Side-chain replacements in an antibody Fv against a WYL domain-containing protein

The target was a WYL domain-containing protein from the Bacteroidota/Chlorobiota group, and the sequence used may represent a single domain of it.

Target sequence: MKSDILTKAIRNRNRIRFYYSTRQMVIDPYLISIDPDGRKTIYGKINNSDVVERFEFKKIYNIKVLDNENFAPRFLNAARFS

Starting antibody Fv, heavy and light variable domains: VH: QVQLVQSGAEVKKPGSSVKVSCKASGGSISNYIISWVRQAPGQGLEWMGWILPIRAFANYAQKFQGRVIITADESSNTAYMELNSLKSEDTAVYYCAKTLRPVPNAIILKDRFPYDIWGQGTMVTVSS VL: DIVLTQTPLSLPVSLGDQASISCRSSQSVVSSNGNMTGHWYLQKPGQSPKLLIYKVSNRFSGVPDRFSGSGSGTDFTLKISRVEAEDLGVYFCSQVNSYLKITFGAGTKLELK

Antibody residues carry the prefix H: or L: for the heavy or light chain, and target residues carry none. Numbering is sequential along each chain and follows no antibody scheme. The site comprised a helix bearing T7, I10 and R11, a strand from Y30 to D35 leading into a loop at P36 and D37, the strand residues Y43, V52 and R54, and a C-terminal stretch from R74 to F81. All structures and binding outcomes here were computed, and none was measured. Each mutant was made from the best design so far, called the incumbent, and compared with it.

The first mutant was H:R55->L, in CDR-H2. The arginine lay against I10 and hydrogen-bonded to its backbone, though it also sat near the like charge of R13. Predicted affinity fell sharply, and the mutant could not be placed reliably on the target. Leucine removes the charge but has no side-chain donor, which suggested that the hydrogen bond mattered more than any repulsion.

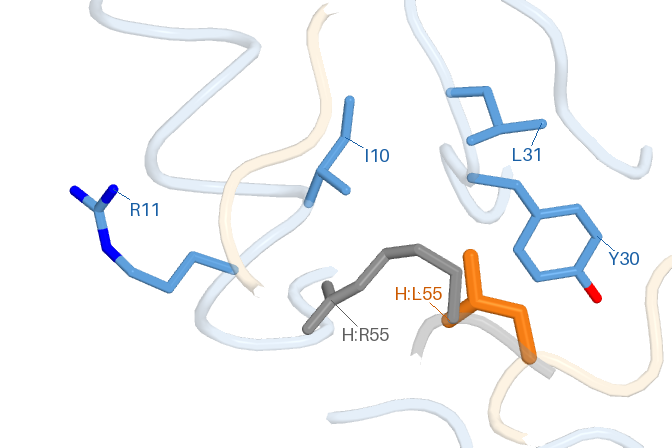
H:R55->L beside I10, R11, Y30 and L31, with the old side chain gray, the new one orange and target residues blue. These views use one predicted model apiece and draw its polar contacts as dashes; the description keeps to bonds found in a majority of the models.

H:A58->L altered a CDR-H2 alanine whose contact was a main-chain hydrogen bond with A78. The replacement was predicted to improve binding, and the mutant became the incumbent. Leucine kept that bond, added a main-chain bond with L76, and rested against F75, L76 and N77. Elsewhere H:F57 reached Y30, H:R55 reached L31 and H:Q65 bonded to N77, while H:R112 lost its bond to the I34 backbone. The larger nonpolar side chain probably covered surface that alanine left open and steadied the pairing of the backbones.

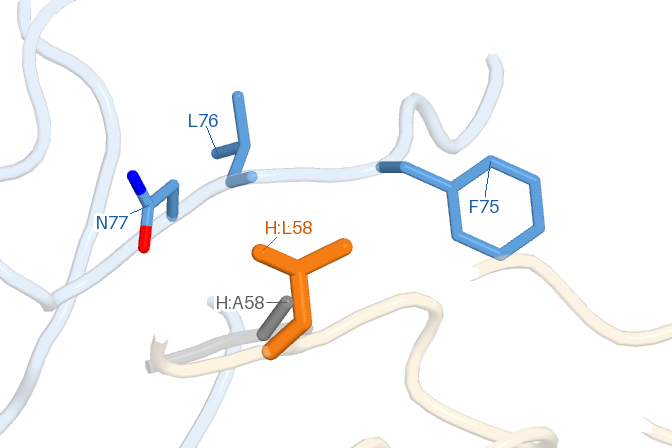
H:A58->L with target residues F75, L76 and N77.

In CDR-L3, L:Y99->I replaced a tyrosine that hydrogen-bonded to R54 and lay against R54, F81 and S82. This was predicted to impair binding severely. Isoleucine touched Y43 instead, and several CDR-H3 contacts were rearranged. A short, branched side chain was probably a poor substitute for a flat ring, which can lie along both an arginine and a phenylalanine.

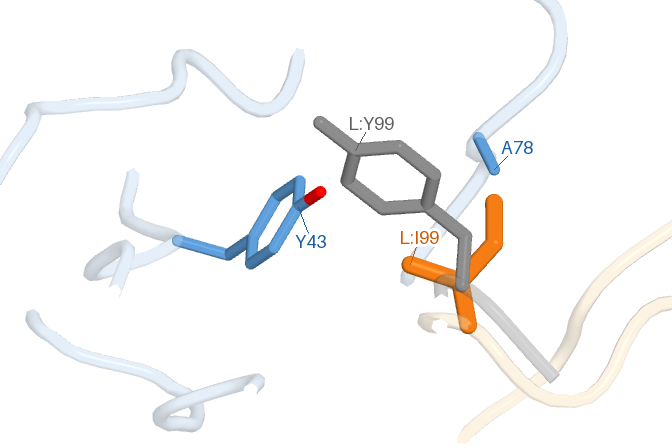
L:Y99->I with Y43 and A78, the old binder superimposed on the new pose.

H:R55->I put a branched hydrocarbon in place of the arginine, which in the incumbent bonded to the I10 backbone and touched I10 and L31. Predicted affinity fell steeply, and no dependable binding arrangement emerged. Although those neighbors are nonpolar, hydrophobic character alone apparently could not replace the reach and hydrogen bonding of arginine.

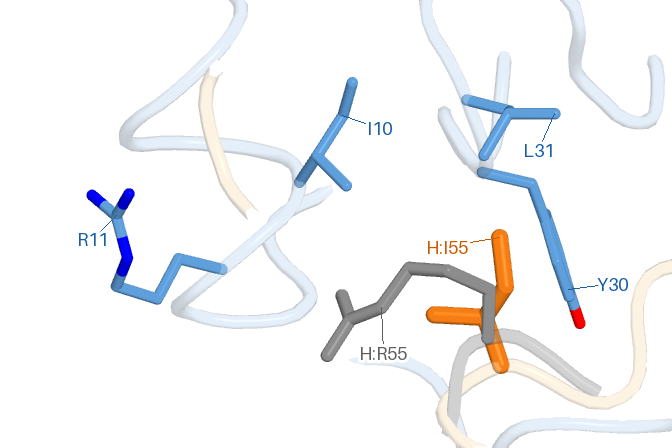
H:R55->I overlaid on the earlier design's pose, near I10, R11, Y30 and L31.

H:D111->L changed a CDR-H3 aspartate that had no persistent contact with the target. Predicted affinity rose, and this mutant, which also carried H:L58, became the incumbent. The new leucine lay against S33 and D35 and formed a main-chain hydrogen bond with I34. In CDR-L1, L:N35 engaged P36 and L:S31 reached D37, while the contacts of H:R55 with L31, H:T71 with F75 and H:K110 with I34 lapsed. Removing a negative charge near D35 may have let the loop settle along the strand, though the effects of lost charge and added nonpolar surface could not be separated.

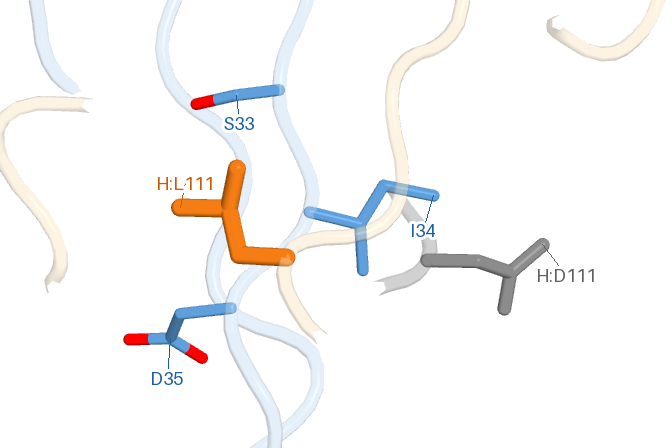
H:D111->L with S33, I34 and D35, the old binder superimposed on the new pose.

With H:R55->N, a short polar residue replaced the arginine, whose remaining contact was its bond to the I10 backbone. The change was predicted to impair binding greatly. Asparagine only grazed L76, the antibody shifted on the target, and the losses included H:I51 against F75 and the main-chain bond between H:A56 and L76. An amide can donate hydrogen bonds, but this one was probably too short to reach I10.

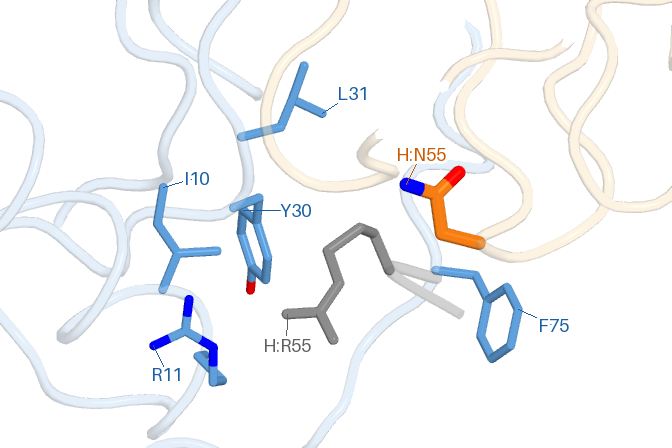
H:R55->N among I10, R11, Y30, L31 and F75.

H:L58->A restored the original alanine, removing a leucine that touched F75 and N77 and paired through its main chain with L76 and A78. Predicted affinity fell, so leucine was retained. Alanine made a main-chain bond with A79 instead, H:F57 lost L76, and H:N59 lost A78 and A79. This supported the inference that the leucine side chain helped hold the backbones in register.

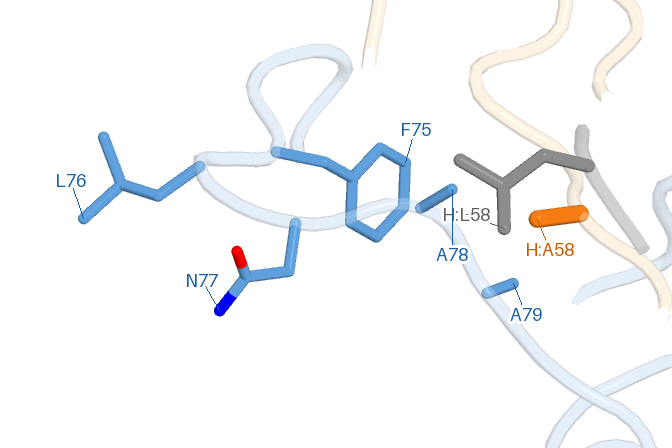
H:L58->A alongside F75, L76, N77, A78 and A79.

H:N105->Y replaced a CDR-H3 asparagine that made no lasting contact with the target. A large fall in predicted affinity followed. Tyrosine found no steady partner either, yet H:L111 lost its contact with S33 and its bond with I34, and L:N35 no longer rested on P36. Direct contacts did not explain the result, and a change in loop shape was one possibility.

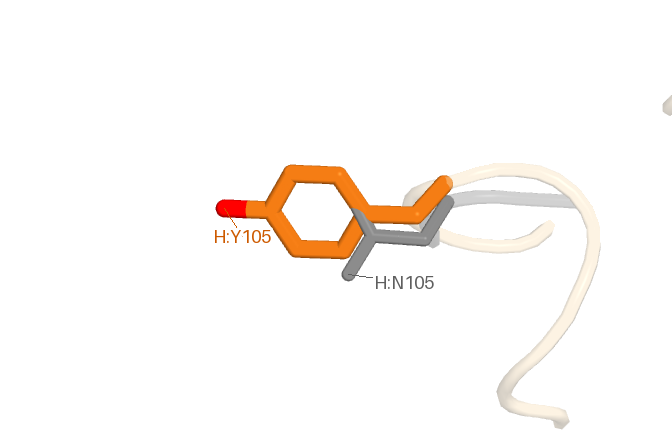
H:N105->Y, with no target residue near enough to be drawn.

L:Y99->Q exchanged the tyrosine lying against R54 and F81 for a flexible amide. Predicted affinity fell far below that of the incumbent. Glutamine held no stable contact with the target. Since neither a nonpolar nor a polar substitute had served, the aromatic ring seemed the likely requirement.

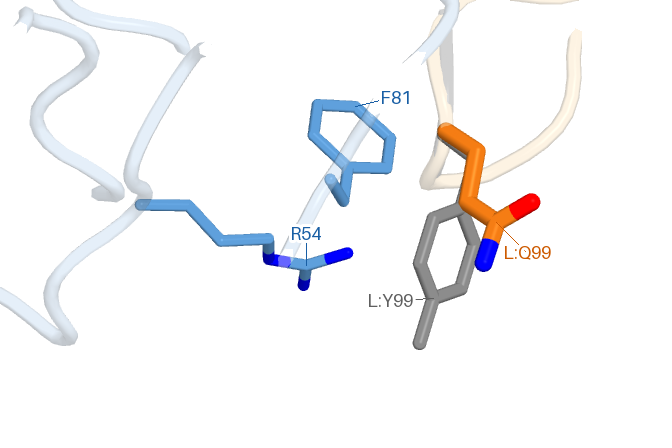
L:Y99->Q with R54 and F81.

At the adjacent position, L:L100->Y enlarged a leucine that touched Y43. This was predicted to impair binding strongly. Tyrosine contacted S33 and hydrogen-bonded to it, and some heavy-chain contacts appeared, but in CDR-H2, H:I51 lost F75, H:A56 lost its bond with L76 and H:F57 lost Y30. Accommodating the ring probably disturbed the heavy chain more than the new bond could repay.

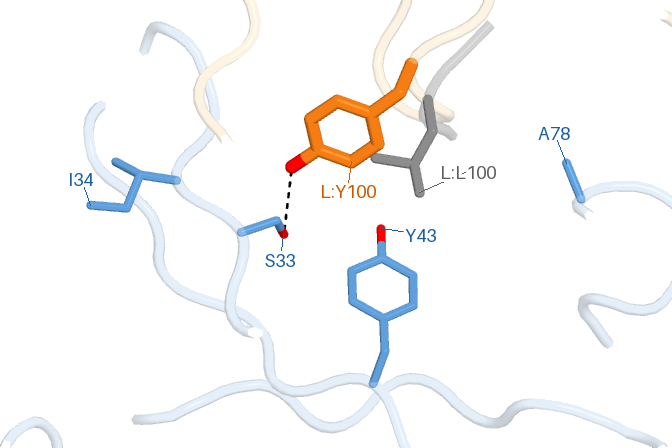
L:L100->Y with S33, I34, Y43 and A78.

H:L109->Y altered a CDR-H3 leucine that rested on L31 and made main-chain bonds with I32 and I34. Predicted affinity fell by a wide margin. Tyrosine lay against S33, I34 and K40 without those bonds, while H:A106 took over the I10 contact and I32 bond from H:I107, and H:I108 moved onto L31. The loop appeared to have slipped by one residue, perhaps because the ring did not fit where leucine had sat.

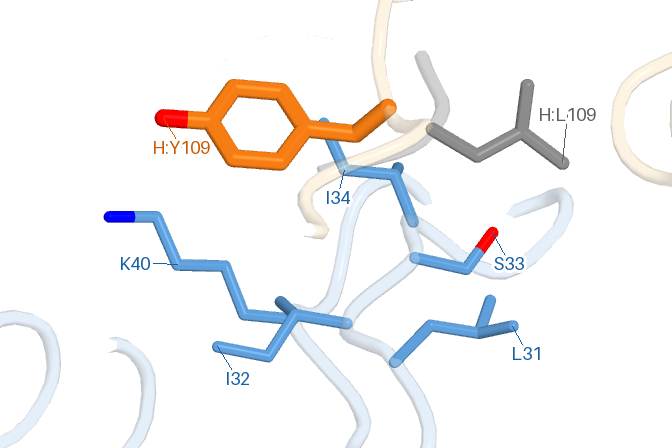
H:L109->Y with L31, I32, S33, I34 and K40.

H:R55->Y placed an aromatic ring where arginine bonded to the I10 backbone. The replacement was predicted to impair binding severely, and the modelled complex had no trustworthy arrangement. Tyrosine is long and can donate a hydrogen bond, but it is rigid. Together with leucine, isoleucine and asparagine, it pointed to a need for a long, flexible donor, and possibly for the positive charge.

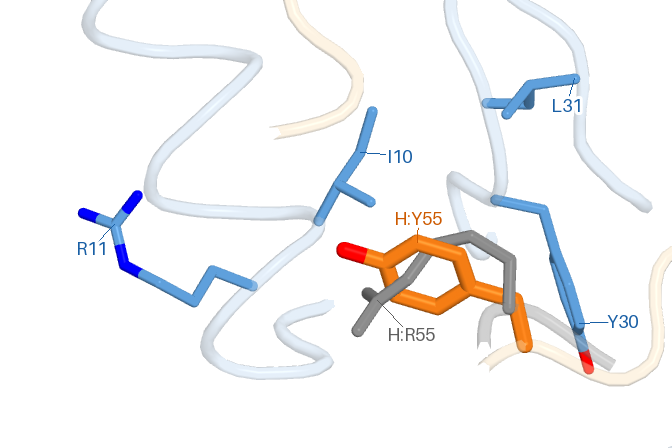
H:R55->Y overlaid on the earlier design's pose, near I10, R11, Y30 and L31.

H:L58->Y added bulk to the leucine that sat against F75 and N77 and paired with L76 and A78. Predicted affinity fell sharply. Tyrosine still touched F75 but hydrogen-bonded to K45 and D50, and the antibody shifted, losing the bonds from H:R55 to I10 and from H:A56 to L76. With alanine apparently too small and tyrosine too large or too polar, the position seemed suited to a medium aliphatic residue.

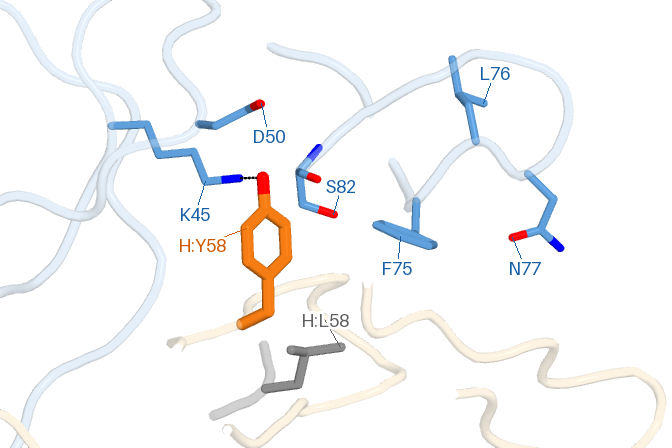
H:L58->Y with K45, D50, F75, L76, N77 and S82.

H:I51->L swapped a CDR-H2 isoleucine touching F75 for its isomer. Predicted affinity was essentially unchanged, and the incumbent kept isoleucine. Leucine touched F75 as well, suggesting that this nonpolar contact tolerated either pattern of branching.

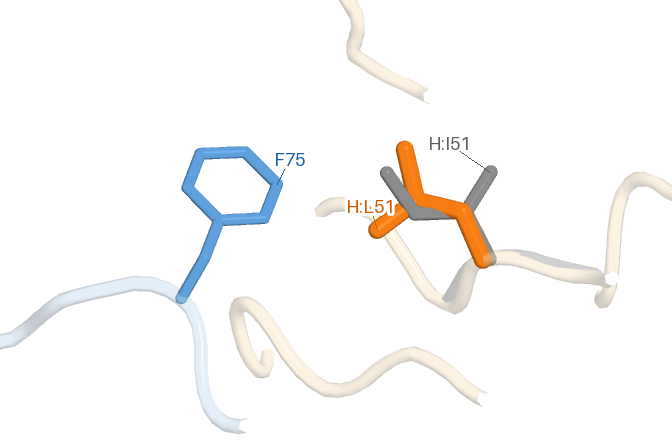
H:I51->L beside F75.

H:L52->F replaced the neighboring leucine, which only brushed L31. It was predicted to impair binding greatly. Phenylalanine made fuller contact with L31, as did H:R55, but the arginine lost its bond to the I10 backbone. The ring may have diverted the arginine, gaining nonpolar contact at the expense of a more valuable hydrogen bond.

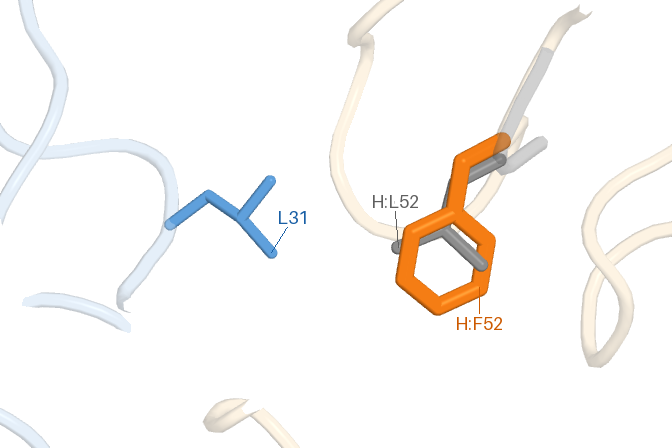
H:L52->F beside L31.

The best design overall was H:A58->L + H:D111->L. Its predicted affinity was far above that of the starting antibody, although confidence in its modelled interface was only moderate.

Final design: VH: QVQLVQSGAEVKKPGSSVKVSCKASGGSISNYIISWVRQAPGQGLEWMGWILPIRAFLNYAQKFQGRVIITADESSNTAYMELNSLKSEDTAVYYCAKTLRPVPNAIILKLRFPYDIWGQGTMVTVSS VL: DIVLTQTPLSLPVSLGDQASISCRSSQSVVSSNGNMTGHWYLQKPGQSPKLLIYKVSNRFSGVPDRFSGSGSGTDFTLKISRVEAEDLGVYFCSQVNSYLKITFGAGTKLELK

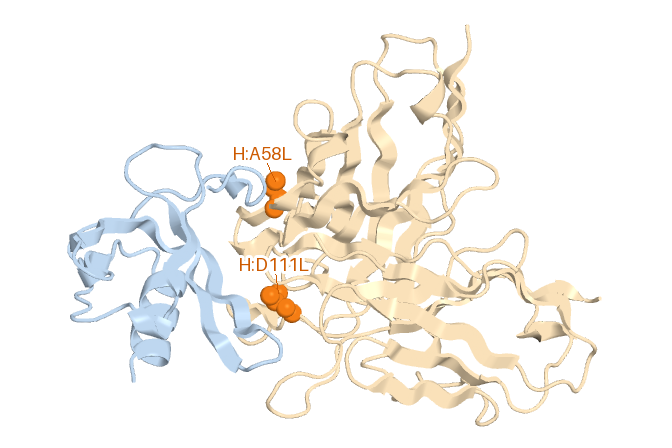
The whole final complex, with the target pale blue, the binder pale orange and side chains that differ from the start as orange spheres.

The predictions favored a binder that paired its backbone with two target strands, CDR-H2 along L76 to A78 and CDR-H3 along I32 to I34, with aliphatic side chains supporting each pairing. Leucine was preferred to alanine or tyrosine at H:58, to tyrosine at H:109, and to aspartate at H:111, near D35. They also favored arginine at H:55 to reach the I10 backbone, tyrosine at L:99 against R54 and F81, and leucine at L:100 against Y43, while H:51 accepted isoleucine or leucine. H:F57 and H:I107 supplied broad nonpolar contact and CDR-L1 held P36 and D37, but these were never varied.

The predictions disfavored giving up the H:55 arginine or the L:99 ring, and they disfavored every new aromatic residue tried, at H:52, H:55, H:58, H:105, H:109 and L:100. On this target, added contact was predicted to help only where it left the backbone pairing and the hydrogen bond to I10 intact.